# Nanobody substitutions against a sigma-70 factor

The target was an RNA polymerase sigma factor of the sigma-70 family, from Eubacteriales.

Target sequence: MNISDKNITTLLESRNEQALKLLSEKYGGLCSSISYNVLGNRSDSEEVTNDTYMKVWNTIPPEKPRSLCAYVAKIVRNLSLDKLRYNNRSKRCGETDALLSELEECIPATDNTEKSAENNELKSVLNAFLAQLDERTRKIFVLRYFACYSIADISERLAITETNTTSILNRTRTKLRKYLSDKDVYIQKGE

Starting nanobody, numbered sequentially along the chain: EVQLVESGGGVVQPGGSLRLSCAASGFTISINNMYWYRQAAGIERELIAAISDGGSTYYVDSVKGRFTISRDNSENTMYLQMNSLRAEDTGLYYCARVVGFSRGSSGSFKTDYSWGQGTLVTVSS

Predicted starting complex, target first:
Amino acid sequence: MNISDKNITTLLESRNEQALKLLSEKYGGLCSSISYNVLGNRSDSEEVTNDTYMKVWNTIPPEKPRSLCAYVAKIVRNLSLDKLRYNNRSKRCGETDALLSELEECIPATDNTEKSAENNELKSVLNAFLAQLDERTRKIFVLRYFACYSIADISERLAITETNTTSILNRTRTKLRKYLSDKDVYIQKGE
Amino acid sequence: EVQLVESGGGVVQPGGSLRLSCAASGFTISINNMYWYRQAAGIERELIAAISDGGSTYYVDSVKGRFTISRDNSENTMYLQMNSLRAEDTGLYYCARVVGFSRGSSGSFKTDYSWGQGTLVTVSS
């Protein structure tokens, strides 16, 4: 059966709980895909997916999104990012946001649709980039950005100064920025 | 303890005006989406107006242009200004907040609301 967004929105406005069933049937796969790509954990993904339905119910009405699909996608992405920050709070104290910002500086923003960064393509390009780094530089980069270690922890673990660690990371980010630009890898912002 | 207390109901003539208040305690009204429902005799409660945490508003067609939902965050109070009242506006008026969801074994959802006790509005000559 084809489920229309208009029907879901009409049911939401009449406060008919059938809207939630239809929302989950139509958008459950999208919510799971987006949340799992952010969280990497099925239990957290299911929790965020259910929270997305609750948020839609609690906001429509009065909200009148032009696209229900885009609205649902925005909510699940935002809740996934909130959950990721919460999961990291006790161990990394907001470091995840700083780390993401550092990597985002390497990825040019564009409205060009010829090359949008997809999860598999970005992973392949990043793996190729990491393979070009010497072993020490690669280890520092991985510890910082994939294992979320602080500069101090990396420095202690590898017996180098924090200044040295920071210098290596700065140079590596510059190389990554050029590498991604040369491969035409872009992230589409605002979507 | 979460409480919603409606007030401001009364008897008014057709064409008259009335302002309902919903005082909230136990939660912050400004970060919640809030709703006004009404219940006429023998009918289930029906949504009539909503306000989001961002200030967006919604009205059903029967009250659009006549009713205005608003809130005062400093007093943690929501309002419903009712103008050009008609006989069919007579009923119990409730403010409400969604407090939870449950999912049944068949995949259906059930929503839980926090309700006030209601305030009676009577429109008669």

All structures and binding effects described here were computed, not measured.

## The CDR3 loop and CDR2 serine

The first mutant combined p.Phe101Tyr and p.Phe109Tyr in CDR3 and ranked far worse than the starting design, which served as the baseline. Phe101 had rested against target Met54, and Phe109 against target Leu20, Lys21, Ser24 and Tyr53. The added hydroxyls may have suited this partly hydrophobic surface poorly, but the mutant could not be placed reliably.

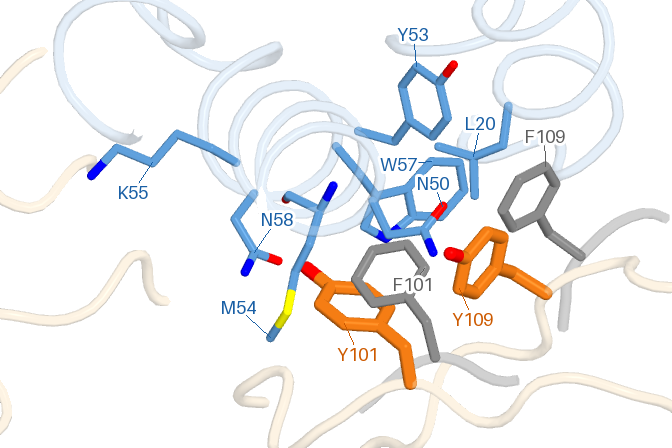
Substitutions p.Phe101Tyr and p.Phe109Tyr overlaid on the baseline pose, with old side chains gray, new ones orange and target residues, including Leu20, Tyr53 and Met54, blue. Here and below, any dashes link polar atoms that lie close in one sampled model; some don't hold up in repeat predictions, and the text doesn't count them.

With p.Arg103His in CDR3, predicted affinity was much lower. Arg103 had only grazed target Ser24 and Asn50. Histidine has less reach and is usually uncharged, but such light contacts did not explain so large a drop, and the new binding mode was uncertain.

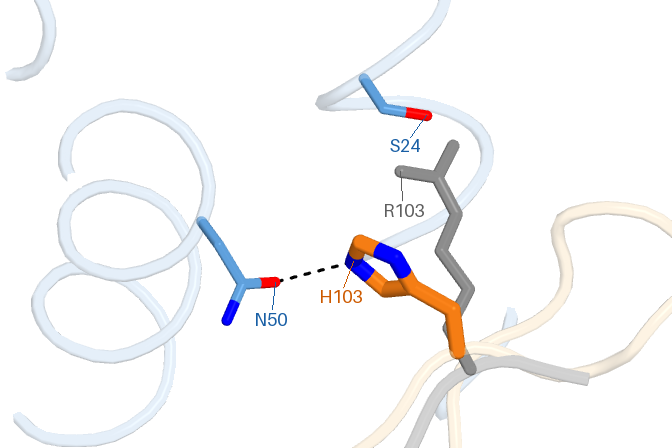
Substitution p.Arg103His beside target Ser24 and Asn50.

In CDR2, p.Ser56Gly was expected to hurt binding greatly. Ser56 had lain against target Pro62. Glycine removed that side chain and may have loosened the loop, although no dependable model of the complex emerged.

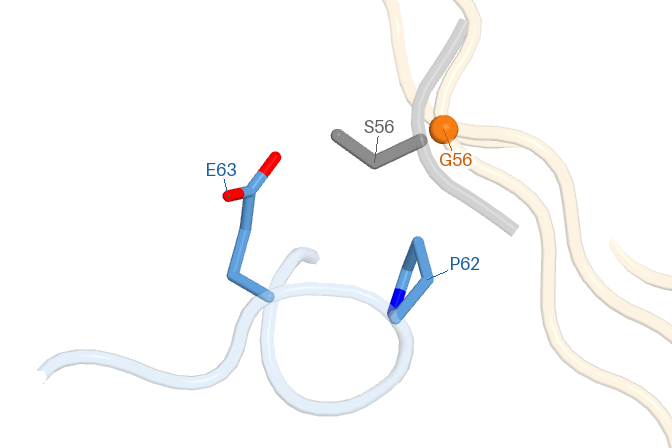
Substitution p.Ser56Gly near target Pro62 and Glu63.

## Around target Glu17, Trp57 and Asn58

Pairing p.Phe109Tyr with p.Thr111Val in CDR3 left predicted affinity about the same, and neither was adopted. Tyr109 still touched target Leu20 and Tyr53, but exchanged the Lys21 and Ser24 contacts for a hydrogen bond to Asn50. Val111 lost threonine's side-chain hydrogen bond to target Glu17, while keeping the backbone bond and the packing against Glu17 and Trp57. This tolerance of Tyr109 cast suspicion on Tyr101 in the first mutant.

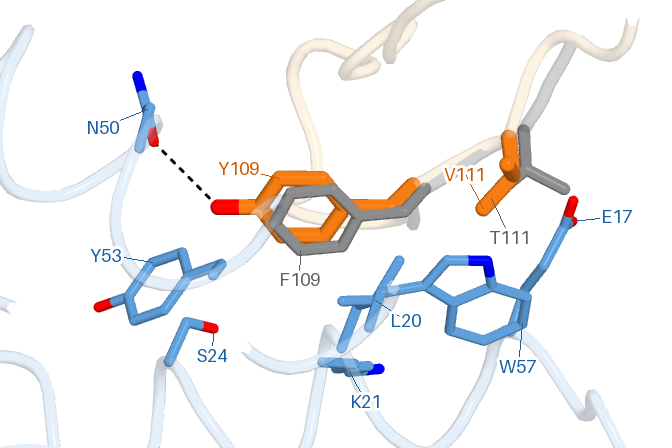
Substitutions p.Phe109Tyr and p.Thr111Val among target Glu17, Leu20, Asn50, Tyr53 and Trp57.

The CDR3 mutant carrying p.Gly104Asp and p.Thr111Val ranked worse, and its position on the target was unresolved. Gly104 had made no lasting target contact. Since Val111 had just been tolerated, added charge or reduced backbone freedom at position 104 seemed the likelier cause.

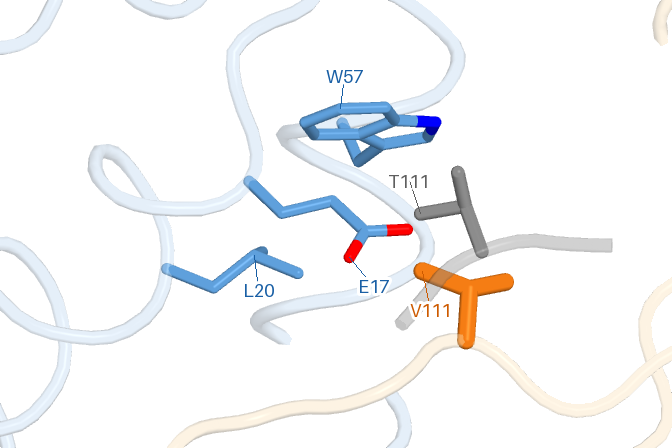
Substitution p.Thr111Val with target Glu17, Leu20 and Trp57.

Together, p.Asn33Thr in CDR1 and p.Thr111Val were predicted to improve binding. Thr33 kept the hydrogen bond to the backbone of target Asn58 but no longer packed against that residue, and binder Ala50 lost contact with target Pro62. Val111 again held its backbone bond to target Glu17 and lay against Glu17 and Trp57. A methyl in place of a hydroxyl may have suited the tryptophan ring, but neither substitution was tested alone. Both entered the baseline.

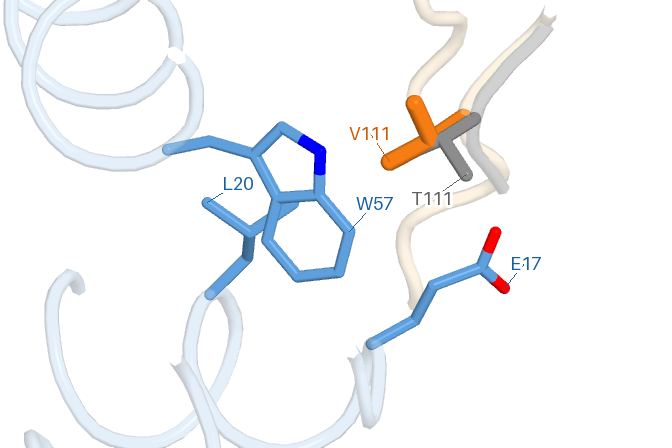
Substitution p.Thr111Val beside target Glu17, Leu20 and Trp57.

On this baseline, p.Val111His ranked far worse. Valine had fitted against target Glu17 and Trp57, whereas the histidine mutant had no well-defined placement. The larger, polar ring was probably hard to accommodate there.

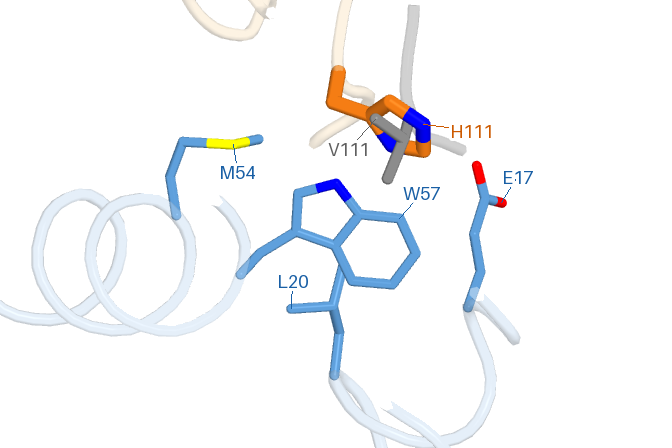
Substitution p.Val111His near target Glu17, Leu20, Met54 and Trp57.

## The target's proline loop and flanking helices

The CDR2 substitution p.Tyr58Arg was predicted to impair binding severely. Binder Tyr58 had covered target Glu13, Pro61 and Pro62, and arginine's contacts could not be established. Aromatic faces stack well on proline rings, an interaction that a flexible cation apparently could not replace, even with a glutamate nearby.

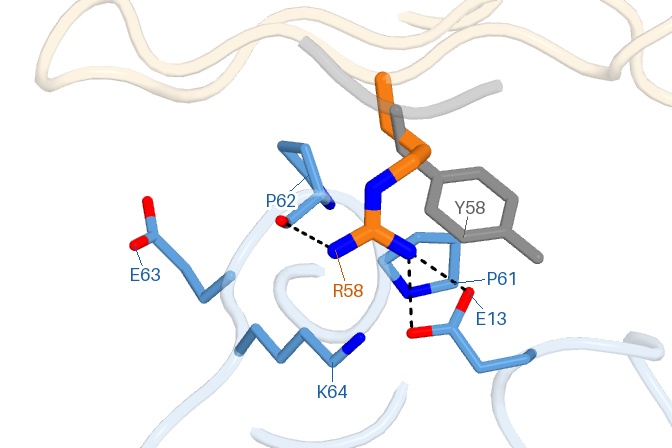
Substitution p.Tyr58Arg with target Glu13, Pro61, Pro62 and Glu63.

Combining p.Thr33Leu in CDR1 with p.Ser106Ala in CDR3 gave far lower predicted affinity. Thr33 had hydrogen-bonded to the backbone of target Asn58, while Ser106 had only brushed target Lys21. Leucine's bulkier side chain cannot form such a bond, a plausible cause that the uncertain model could not confirm.

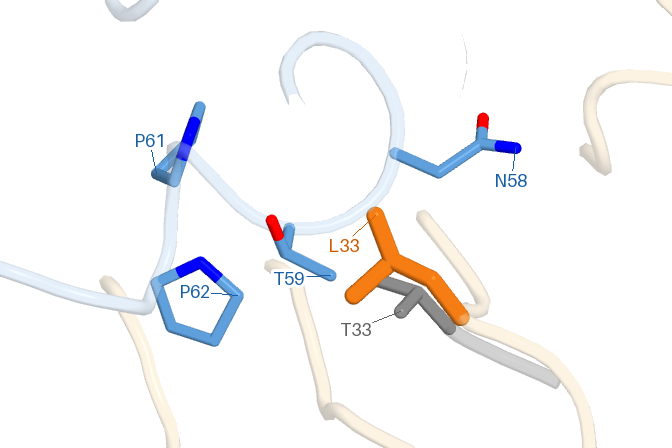
Substitution p.Thr33Leu near target Asn58, Thr59, Pro61 and Pro62.

A mutant with p.Tyr58Pro and p.Arg103Leu ranked much worse and yielded no trustworthy complex. It removed both the aromatic ring over the target prolines and the arginine that, in this baseline, hydrogen-bonded to target Asn50. Either loss, or backbone strain from proline, could have been responsible.

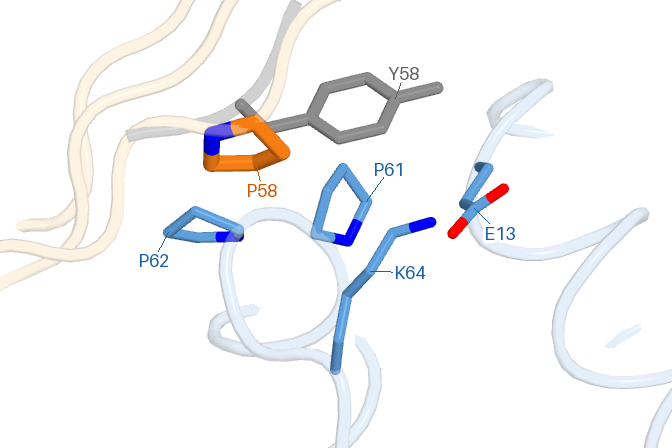
Substitution p.Tyr58Pro overlaid on the baseline pose, with target Glu13, Pro61 and Pro62.

The pairing of p.Tyr58Lys with p.Val111Tyr was expected to hurt badly. Lysine offered no ring to target Pro61 and Pro62, and tyrosine may have crowded valine's site by target Glu17 and Trp57. The binding geometry was unclear, and the two effects could not be separated.

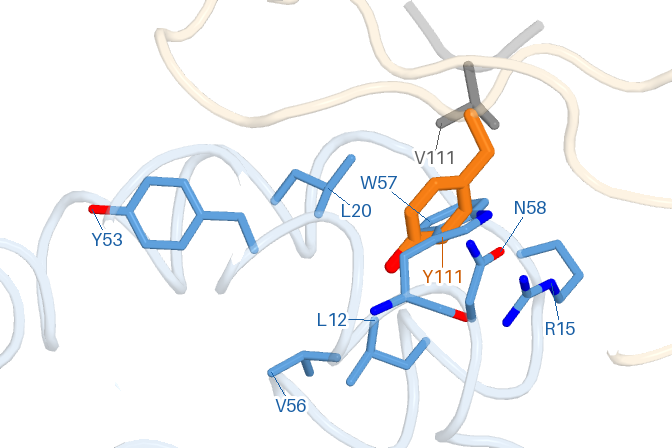
Substitution p.Val111Tyr overlaid on the baseline pose, with target Arg15, Leu20, Tyr53 and Trp57.

For p.Tyr58Ile with p.Arg103Tyr, predicted affinity fell sharply, and no reliable arrangement was found. Isoleucine was hydrophobic but lacked a flat face for the target prolines, while Tyr103 may have failed to replace arginine's bond to target Asn50.

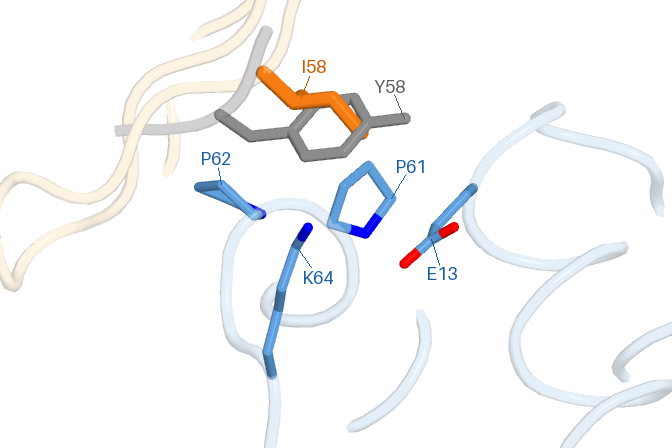
Substitution p.Tyr58Ile beside target Glu13, Pro61 and Pro62.

The CDR3 pair p.Arg103Asn and p.Lys110Arg ranked worse. The shorter Asn103 made only a glancing contact with target Asn50, in place of a hydrogen bond. Arg110 skimmed target Glu17 just as lysine had, so position 103 was the more likely source of the loss.

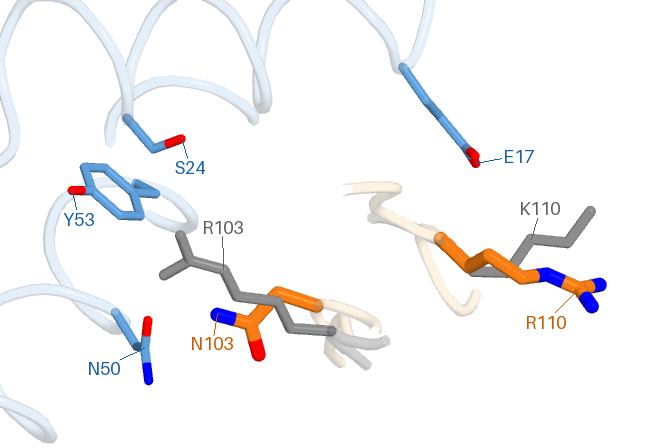
Substitutions p.Arg103Asn and p.Lys110Arg with target Glu17, Ser24, Asn50 and Tyr53.

In CDR1, p.Tyr35Trp made little difference to predicted binding and was not kept. Tyr35 had hydrogen-bonded to target Arg15 and the Asn58 backbone, and also leaned on Arg15. Tryptophan lost both bonds but packed against target Arg15, Asn58 and Pro61, so broader contact may have compensated.

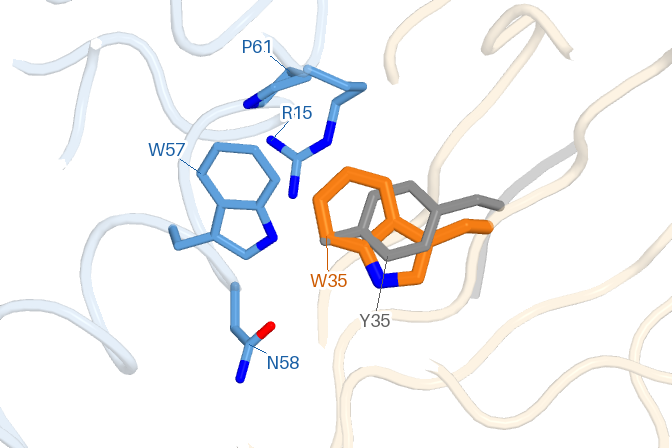
Substitution p.Tyr35Trp among target Arg15, Trp57, Asn58 and Pro61.

With p.Tyr58Trp, predicted affinity was higher, and the mutant became the baseline. Like tyrosine, Trp58 lay against target Glu13, Pro61 and Pro62, and its larger ring system probably covered them more fully. Elsewhere, binder Thr33 gained packing against target Asn58, and binder Ala50 regained its contact with target Pro62.

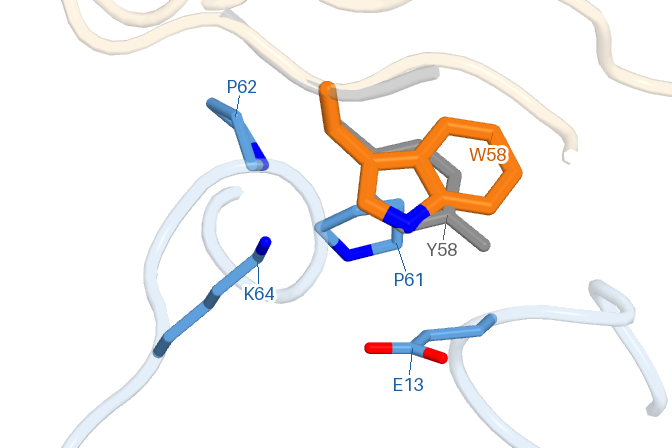
Substitution p.Tyr58Trp beside target Glu13, Pro61 and Pro62.

## The target surface from Met54 to Pro62

Introducing p.Tyr35Asn in CDR1 and p.Ala50Tyr in CDR2 was predicted to impair binding greatly. Tyr35 had engaged target Arg15 and Asn58, and Ala50 had sat against target Pro61 and Pro62. Asparagine may have been too short and tyrosine too bulky, though the mutant's contacts remained undetermined.

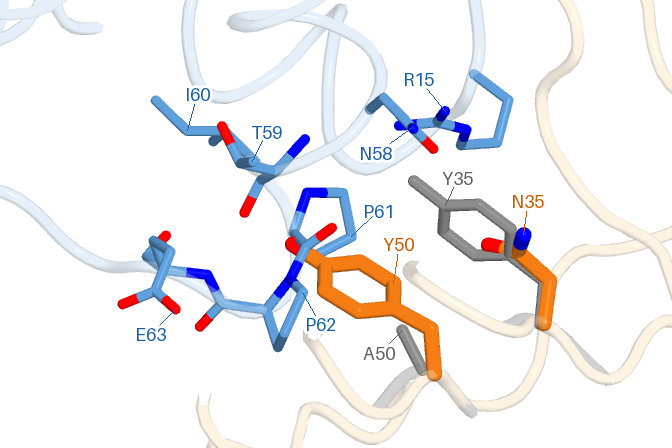
Substitutions p.Tyr35Asn and p.Ala50Tyr overlaid on the baseline pose, with target Arg15, Asn58, Pro61 and Pro62.

The CDR3 mutant with p.Val98Pro and p.Ser108Asn ranked better, and both substitutions were kept. Val98 had touched target Trp57 and Asn58, whereas Pro98 touched Met54 and Asn58. Asn108 just reached target Lys21, where serine had lacked any stable contact. Binder Thr33 shifted its packing from target Asn58 to Pro62. Binder Tyr35 gained a hydrogen bond to the target Pro61 backbone, giving up its Arg15 packing and its bond to the Asn58 side chain. Proline may have stiffened the base of CDR3 in a favorable shape, but its contribution was not isolated.

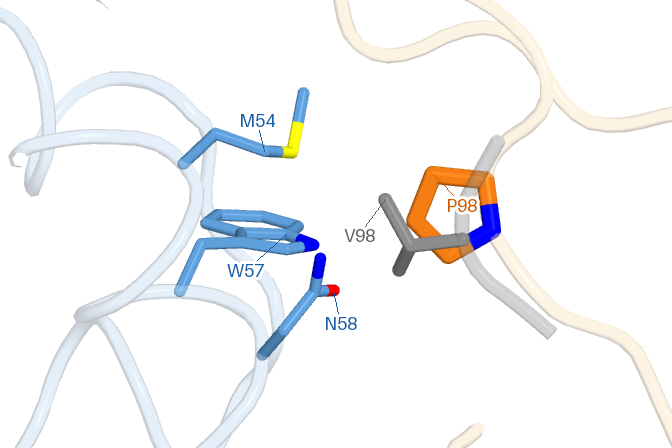
Substitution p.Val98Pro beside target Met54, Trp57 and Asn58.

## The whole interface

The best design carried p.Asn33Thr, p.Tyr58Trp, p.Val98Pro, p.Ser108Asn and p.Thr111Val. It ranked far better than the start, and its interface was predicted with confidence.

Final sequence: EVQLVESGGGVVQPGGSLRLSCAASGFTISINTMYWYRQAAGIERELIAAISDGGSTWYVDSVKGRFTISRDNSENTMYLQMNSLRAEDTGLYYCARPVGFSRGSSGNFKVDYSWGQGTLVTVSS

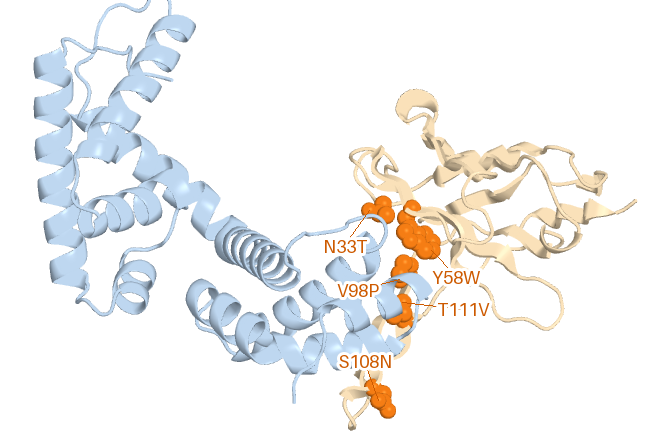
The final complex, with the target pale blue, the binder pale orange and side chains that differ from the start as orange spheres.

Over target Pro61 and Pro62, the predictions favored a broad aromatic residue at binder position 58, preferably tryptophan, alongside the small Ala50 and Ser56. Binder Thr33 and Tyr35 supplied hydrogen bonds to the neighboring target backbone, although tryptophan was tolerated at 35.

Along the target helices, they favored binder Phe101 and Phe109 over the patch of Leu20, Tyr53 and Met54, a long hydrogen-bond donor in Arg103, and a compact Val111 against target Trp57. Support for binder Thr33, Pro98, Asn108 and Val111 came only from paired substitutions.

The clearest things to avoid in the binder were arginine at 58, glycine at 56 and histidine at 103 or 111. Less directly, predictions for double mutants also argued against other nonaromatic residues at 58, added bulk at 33, 50 or 111, a short side chain at 35, tyrosine at 101, aspartate at 104 and other replacements of Arg103.